Interviewer: A phenylalanine sits on a helix in the middle of this site, with greasy neighbours around it and charged residues farther out. It belongs to HU, a bacterial DNA-binding protein.

The target's sequence is: MNKTEFINAVAEKSGLSKVDAKKAVEAFVETVSSELKEGGKVALLGFGSFSVAEKAARKGVNPKTKQPIEIPARKSVKFKAGAELTEIIK

The starting minibinder, 66 residues long, is: TTKAETAKAFAKLTLKNISKRNPTKEAKKIAVAVAKIVFVLLSGDGGGDSEKAAEKIEKSLEKELS

In silico complex, binder last:
């Protein structure tokens, strides 16, 4: 399901026009993105939560040259499904 | 503490996020649409009562934003 198909389905389920559903979907994504950028968490009770996990910097070596390399700290986006969402796929 | 309150809280957060890029009237309209979608999401079913409840959320949020 691509973005356009998703927006159309949202419009049908919510009773919004396709234009309004598109705006709402894009605003939803942008709001979640903004909160995660600031290190926040978005909890949507009954559905799930979005958060940022941090992965620490670590050391490695180039196996050819034996030179040390550093793998920098990085962040990843995590979604944790709530119980209601998990239940619907059983 | 309810699904309705969660939907409205997220919609207000959305309004804050988009207000600098949108005229106030359009930003409020988008936030109301977001509240409705989030409420449907949190309800977990497509029963007729969730459509009525979504309309209540829409009206309540419009009043709070006016």

What kind of evidence do we have?

Designer: Every structure and binding effect here is computed, not measured. Each trial changes the binder and is judged against the current lead, the best design so far.

Interviewer: Does phenylalanine in place of Glu51 make this a better binder?

Designer: No, it's predicted to be no different. Glu51, on the binder's third helix, has no lasting contact with the target. The ring reaches the target's Lys13 and Ser14, but without a clear benefit, so the starting design remains the current lead.

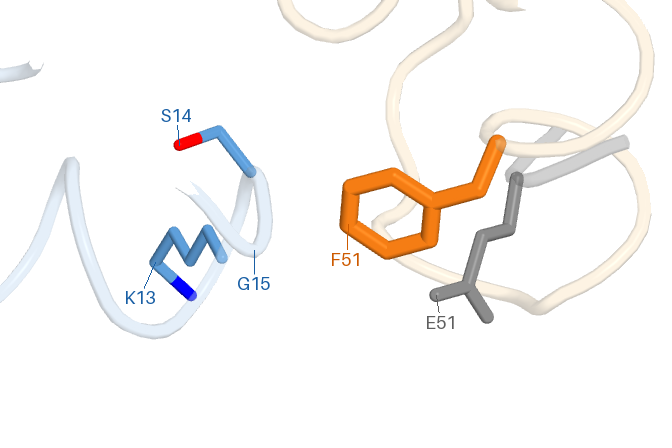
Phenylalanine (orange) in place of the binder's Glu51 (gray), with the target's Lys13, Ser14 and Gly15 in blue. Throughout, dashed lines are the polar contacts of just the one model drawn; some don't hold up in repeat predictions, and the text doesn't count them.

Interviewer: I'm worried methionine in place of Leu42 might wreck binding. Should I be?

Designer: No, it's expected to enhance it. From the second helix, leucine rests against the target's Leu44, while methionine reaches Leu45 as well. The binder's Lys3 also settles against that Leu45. A longer, flexible side chain probably covers this greasy patch better. Met42 is carried forward.

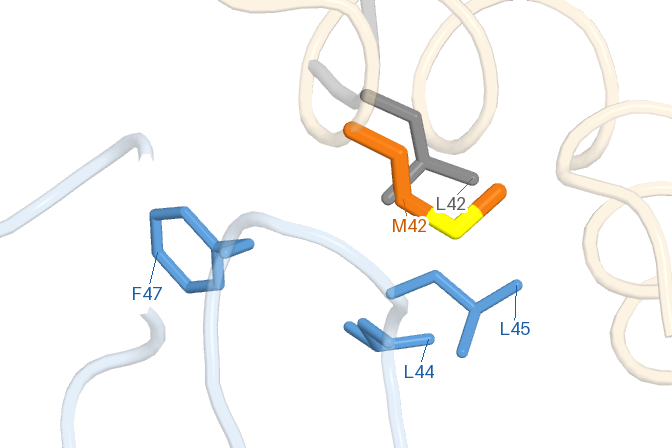
Methionine in place of Leu42, with the target's Leu44, Leu45 and Phe47.

Interviewer: Does serine in place of Gly46 bring stronger binding than the current lead's?

Designer: No, the modelled binding matches it. Neither residue makes steady contact with the target from this binder loop, so Gly46 stays.

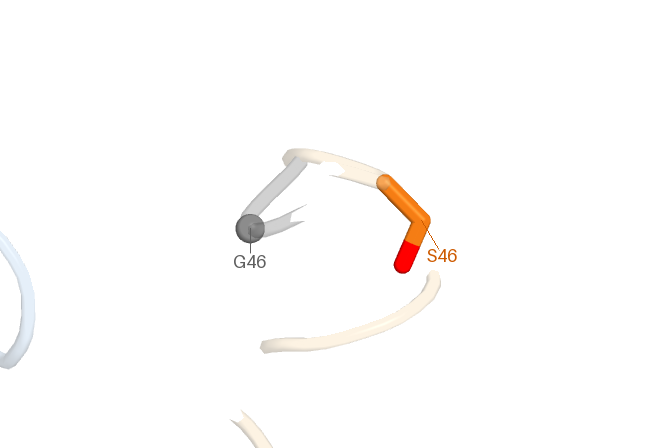
Serine in place of Gly46, with the old binder laid onto the new pose and no target residue close enough to draw.

Interviewer: What happens if we go with phenylalanine in place of Glu51 again, now alongside Met42?

Designer: Predicted binding improves. The glutamate only grazes the target's Lys13 and Ser14, whereas the ring lies against Ser14, perhaps burying more surface. The contacts don't explain why it helps now and didn't earlier. Phe51 joins the current lead.

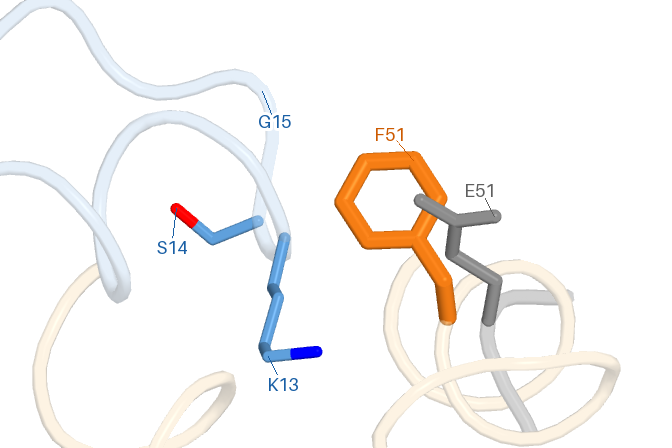
Phenylalanine in place of Glu51, with the target's Lys13, Ser14 and Gly15.

Interviewer: Do arginine in place of Lys29 and leucine in place of Val40 make a better binder?

Designer: Yes, a far better one, by prediction. Both sit on the second helix. Arg29 keeps the salt bridge to the target's Asp20, though it comes near the target's positive Lys23. Leu40 reaches the target's Ser14, where the shorter valine had no steady contact.

The binder's Lys36 also gains a hydrogen bond to that serine's backbone, and its Ile37 shifts from the target's Leu16 to Ala24 and Val25. Both changes are kept, though this trial can't divide the credit.

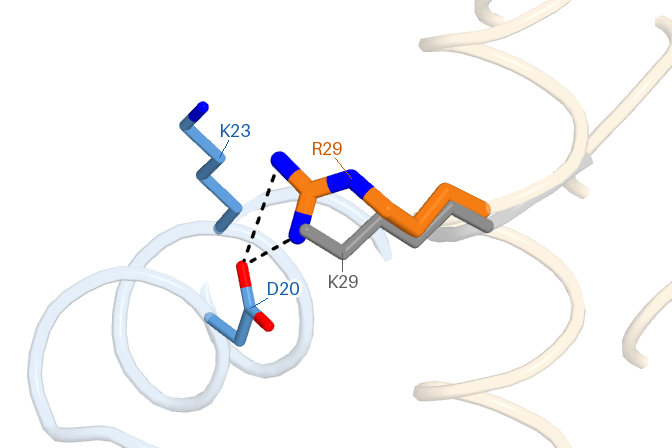
Arginine in place of Lys29, with the target's Asp20 and Lys23.

Interviewer: Should I worry about proline in place of Thr2 together with glutamine in place of Met42?

Designer: Yes, binding is predicted to worsen greatly. Binder position 2, in a loop, only brushes the target's Leu45 either way. Gln42 still lies against the target's Leu44 and Leu45, even adding a hydrogen bond to the latter's backbone. Elsewhere, the binder's Leu41 takes over from Thr6 against that Leu44, and Ile37 loses the target's Val25.

A polar amide may be costly in a greasy patch, or proline may disturb the start of the first helix. Neither change is kept.

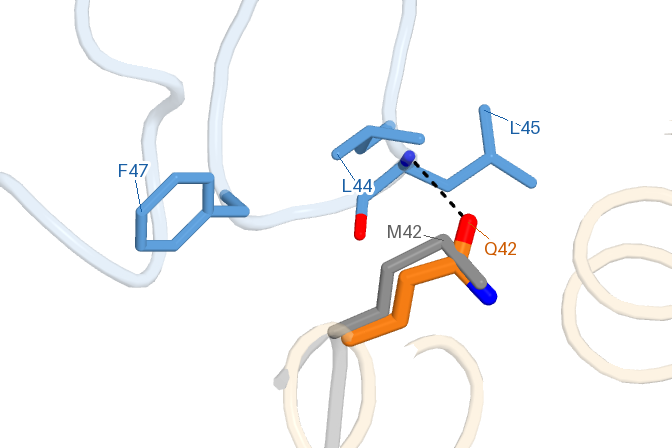
Glutamine in place of Met42, with the target's Leu44, Leu45 and Phe47.

Interviewer: Does lysine in place of Arg29, plus arginine in place of Lys36, strengthen binding?

Designer: No, computed binding matches the current lead, which stays. Lys29 bridges to the target's Asp20 without crowding its Lys23. Arg36 keeps the hydrogen bond to the target's Ser14 backbone and the contact with its Leu16. Giving up Arg29 at no cost hints that Leu40 drove the earlier gain, unless Arg36 is compensating.

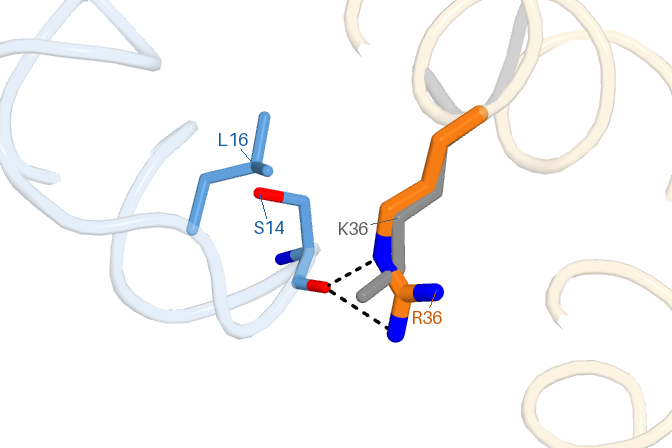
Arginine in place of Lys36, with the target's Ser14 and Leu16.

Interviewer: What happens to binding with valine in place of Leu41?

Designer: It gets weaker in the prediction. Both residues meet the target's Phe47 from the second helix, but the binder's Thr6 loses contact with the target's Leu44. Valine branches right next to the backbone, which tends to suit helices poorly and may be the trouble here. Leu41 stays.

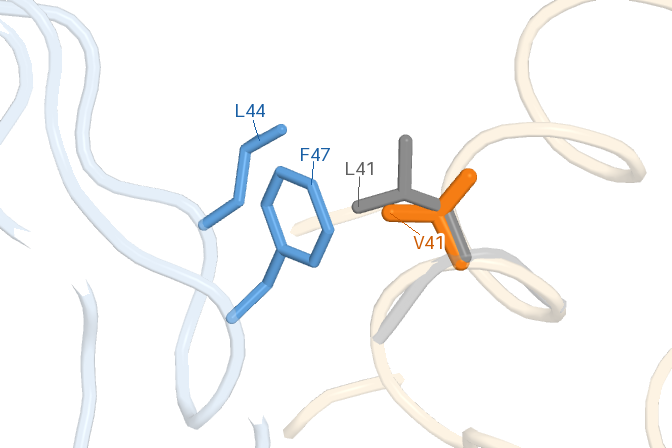
Valine in place of Leu41, with the target's Leu44 and Phe47.

Interviewer: Does arginine in place of Glu26 make a better binder?

Designer: No, it's predicted to make a worse one. Glu26, on the second helix, forms a salt bridge with the target's Lys23, and arginine puts a positive charge there instead. Among other shifts, the binder's Arg21 loses its bridge to the target's Glu30. Repulsion is a likely contributor, and Glu26 stays.

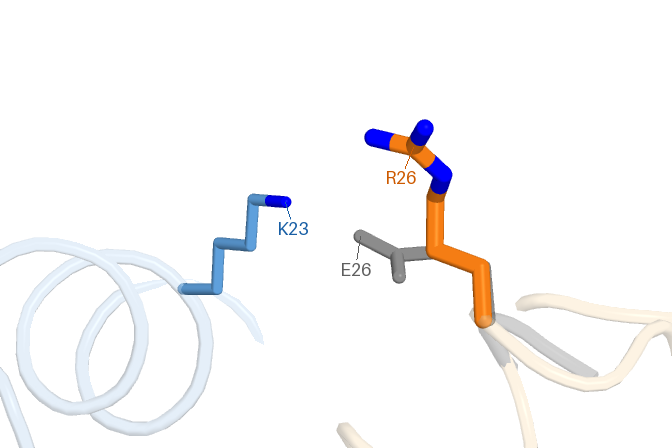
Arginine in place of Glu26, with the target's Lys23.

Interviewer: I'm worried that arginine in place of Lys36, on its own, might spoil binding. Should I be?

Designer: No, it seems to leave predicted binding alone. Either long, positive side chain can lie along the target's Leu16 and donate a hydrogen bond to its Ser14 backbone. Lys36 stays. It now looks unlikely that Arg36 was masking a loss at position 29, which strengthens the case for Leu40.

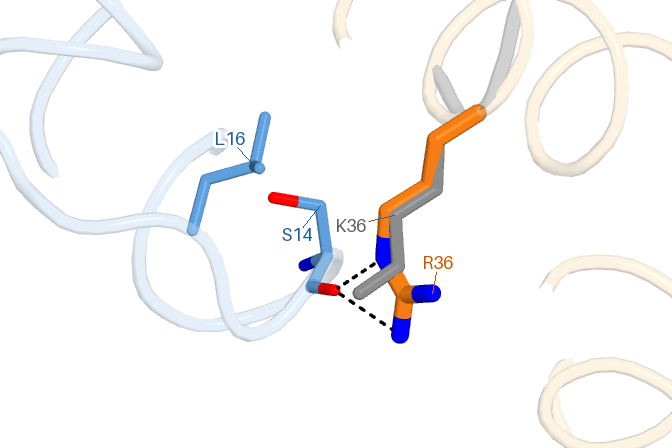
Arginine in place of Lys36, with the target's Ser14 and Leu16.

Interviewer: Does tryptophan in place of Lys36 give stronger binding than the current lead's?

Designer: No, modelled binding weakens sharply. Tryptophan keeps the hydrogen bond to the target's Ser14 backbone but loses the contact with its Leu16. The binder's Ile37 slips back onto that leucine, leaving the target's Ala24 and Val25. The bulky ring probably changes how the helix sits, so the hydrogen bond alone seems insufficient. The change is dropped.

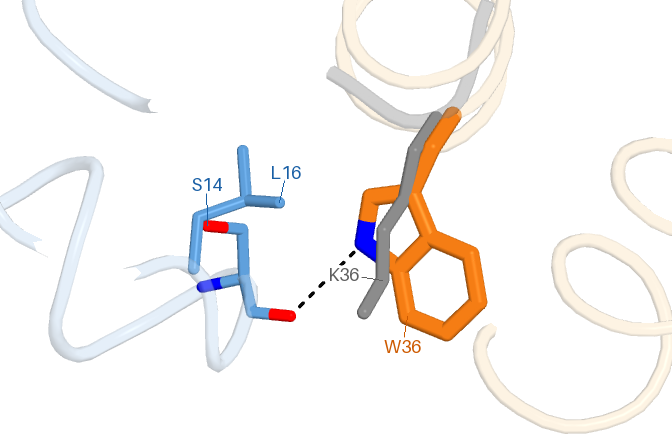
Tryptophan in place of Lys36, with the target's Ser14 and Leu16.

Interviewer: What happens if we go with methionine in place of Glu26?

Designer: Nothing really; computed binding is roughly unchanged. Methionine gives up the salt bridge and leans against the target's Lys23 instead. Glu26 stays, but its negative charge looks dispensable. Arginine's problem was more likely the positive charge it brought.

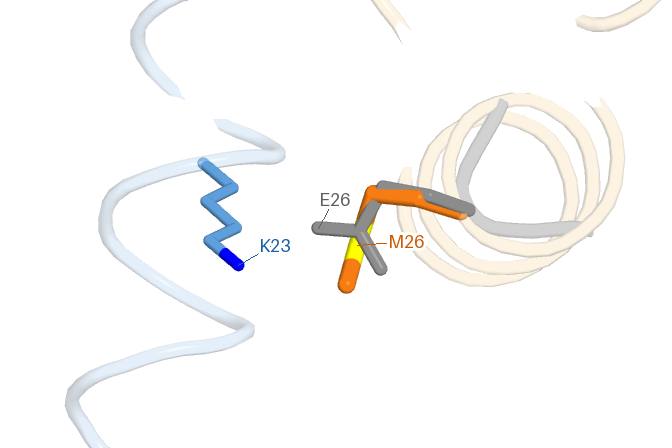
Methionine in place of Glu26, with the target's Lys23.

Interviewer: Does isoleucine in place of Leu13 make a better binder?

Designer: No, it's predicted to be about the same. Leu13, on the first helix, touches the target's Thr31 and Glu35, while isoleucine keeps only Thr31. The Glu35 contact apparently adds little. Leu13 remains.

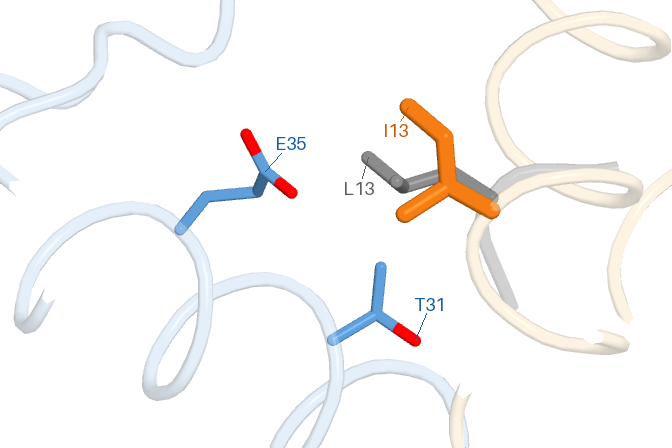
Isoleucine in place of Leu13, with the target's Thr31 and Glu35.

Interviewer: Should I be concerned about methionine in place of Phe10?

Designer: No, binding is expected to hold. Phe10, on the first helix, nestles against the target's central phenylalanine, Phe28, along with Thr31, Val32 and Val42. Methionine keeps all but Val32, and the binder's Asn17 gains a hydrogen bond to that Thr31. A large hydrophobic side chain seems enough, even without a ring. Phe10 stays.

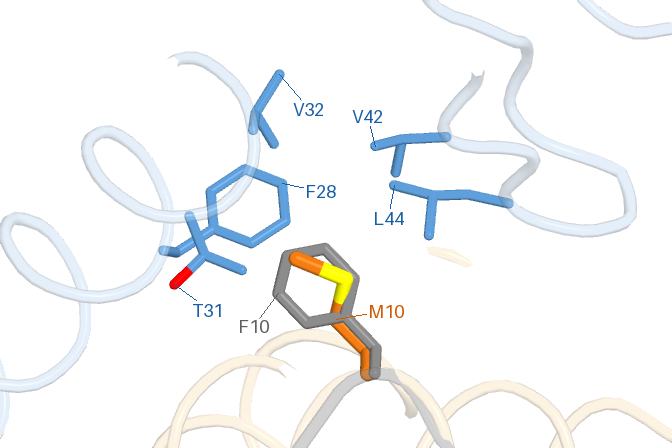
Methionine in place of Phe10, with the target's Phe28, Thr31, Val32, Val42 and Leu44.

Interviewer: Does alanine in place of Leu41 bring stronger binding?

Designer: No, predicted binding matches the current lead, so Leu41 remains. Alanine hardly reaches the target's Phe47, which leucine rests against. Lost bulk therefore can't readily explain the valine result. Alanine and leucine both favor helices, which fits the idea that valine's branching was at fault.

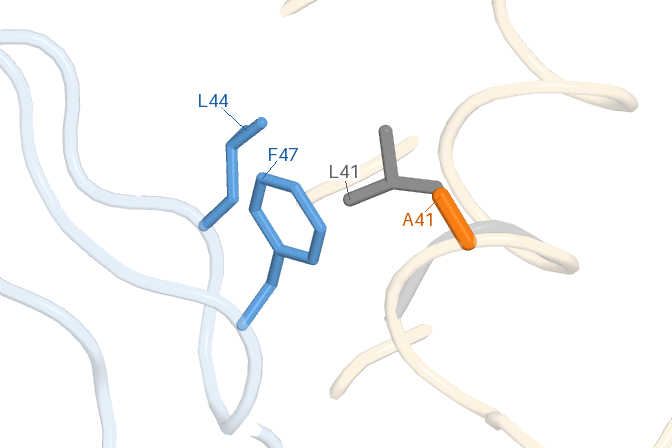
Alanine in place of Leu41, with the target's Leu44 and Phe47.

Interviewer: What happens to binding with leucine in place of Lys36?

Designer: It's predicted to get much weaker. Leucine's side chain can't hydrogen-bond to the target's Ser14 backbone, and it only skims Leu16. The binder's Lys3 also loses the target's Leu45. Position 36 seems to need both a slender stem and a donor at the tip, so lysine stays.

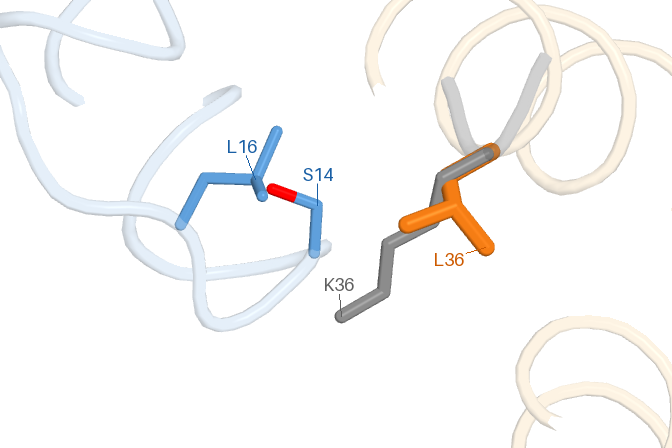
Leucine in place of Lys36, with the target's Ser14 and Leu16.

Interviewer: Does threonine in place of Glu58 make a better binder?

Designer: No, the computed outcome is no different. Glu58, on the third helix, makes only glancing contact with the target's Leu16, and threonine has no steady contact. There seems little to lose here, and the current lead stands.

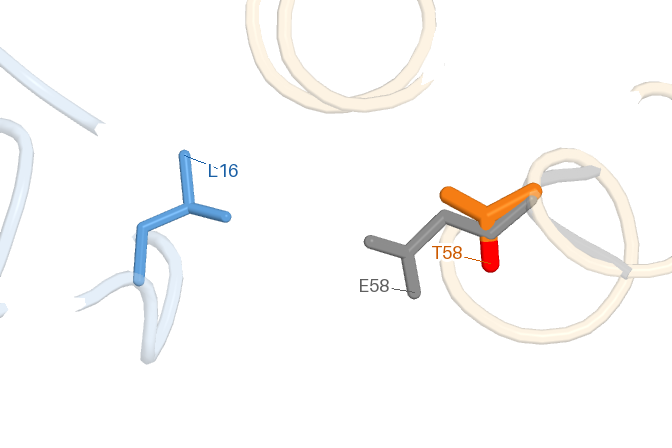
Threonine in place of Glu58, with the target's Leu16.

Interviewer: I'm worried about arginine in place of Glu26 combined with glutamate in place of Leu40. Should I be?

Designer: Yes, binding is predicted to be far worse. The binder can't be placed reliably on the target, so there are no new contacts to describe. Previously, Glu26 paired with the target's Lys23 and Leu40 covered its Ser14. Arg26 is already unfavorable alone, and a charge at position 40 may add to the harm. Neither is kept.

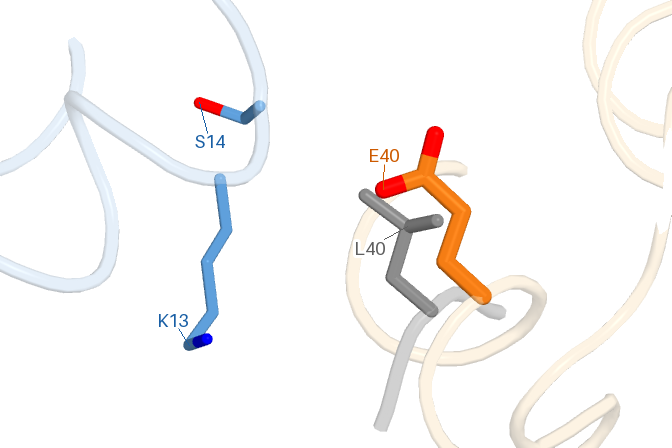
Glutamate in place of Leu40, with the target's Lys13 and Ser14.

Interviewer: Does leucine in place of Ile18 give stronger binding than the current lead's?

Designer: No, modelled binding is about equal. Ile18, on the first helix, just brushes the target's Ala27 and Glu30. Leucine sits more firmly against that alanine, but the binder's Thr14 loses its own contact there, so the effects may cancel. Ile18 stays.

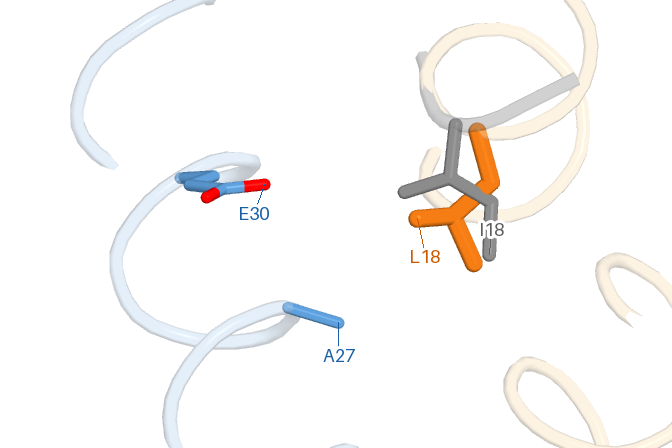
Leucine in place of Ile18, with the target's Ala27 and Glu30.

Interviewer: Which design is best overall?

Designer: The one carrying Arg29, Leu40, Met42 and Phe51. It's predicted to bind far better than the start, with a confidently modelled interface.

Its sequence is: TTKAETAKAFAKLTLKNISKRNPTKEAKRIAVAVAKIVFLLMSGDGGGDSFKAAEKIEKSLEKELS

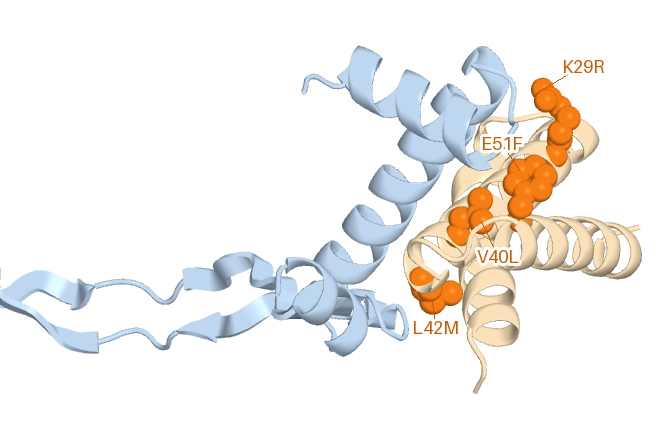
The whole final complex, with the target pale blue, the binder pale orange and the side chains that differ from the start as orange spheres.

Interviewer: So what does this target want from a binder?

Designer: The predictions favor a hydrophobic face built from the first two helices. The binder's Phe10 and Val38 cover the target's Phe28, while Ile37 meets the target's Ala24 and Val25. Methionine serves about as well at position 10, and it beats leucine at 42, beside the target's Leu44 and Leu45.

Around the target's Ser14, they favor lysine or arginine at binder position 36, probably leucine at 40 and, with Met42 present, phenylalanine at 51. Position 41 accepts leucine or alanine. At the charged edge, either lysine or arginine at 29 pairs with the target's Asp20, and glutamate or methionine at 26 suits its Lys23.

They argue against tryptophan or leucine at 36, valine at 41 and the combination of Pro2 with Gln42. They also disfavor arginine at 26, especially alongside glutamate at 40.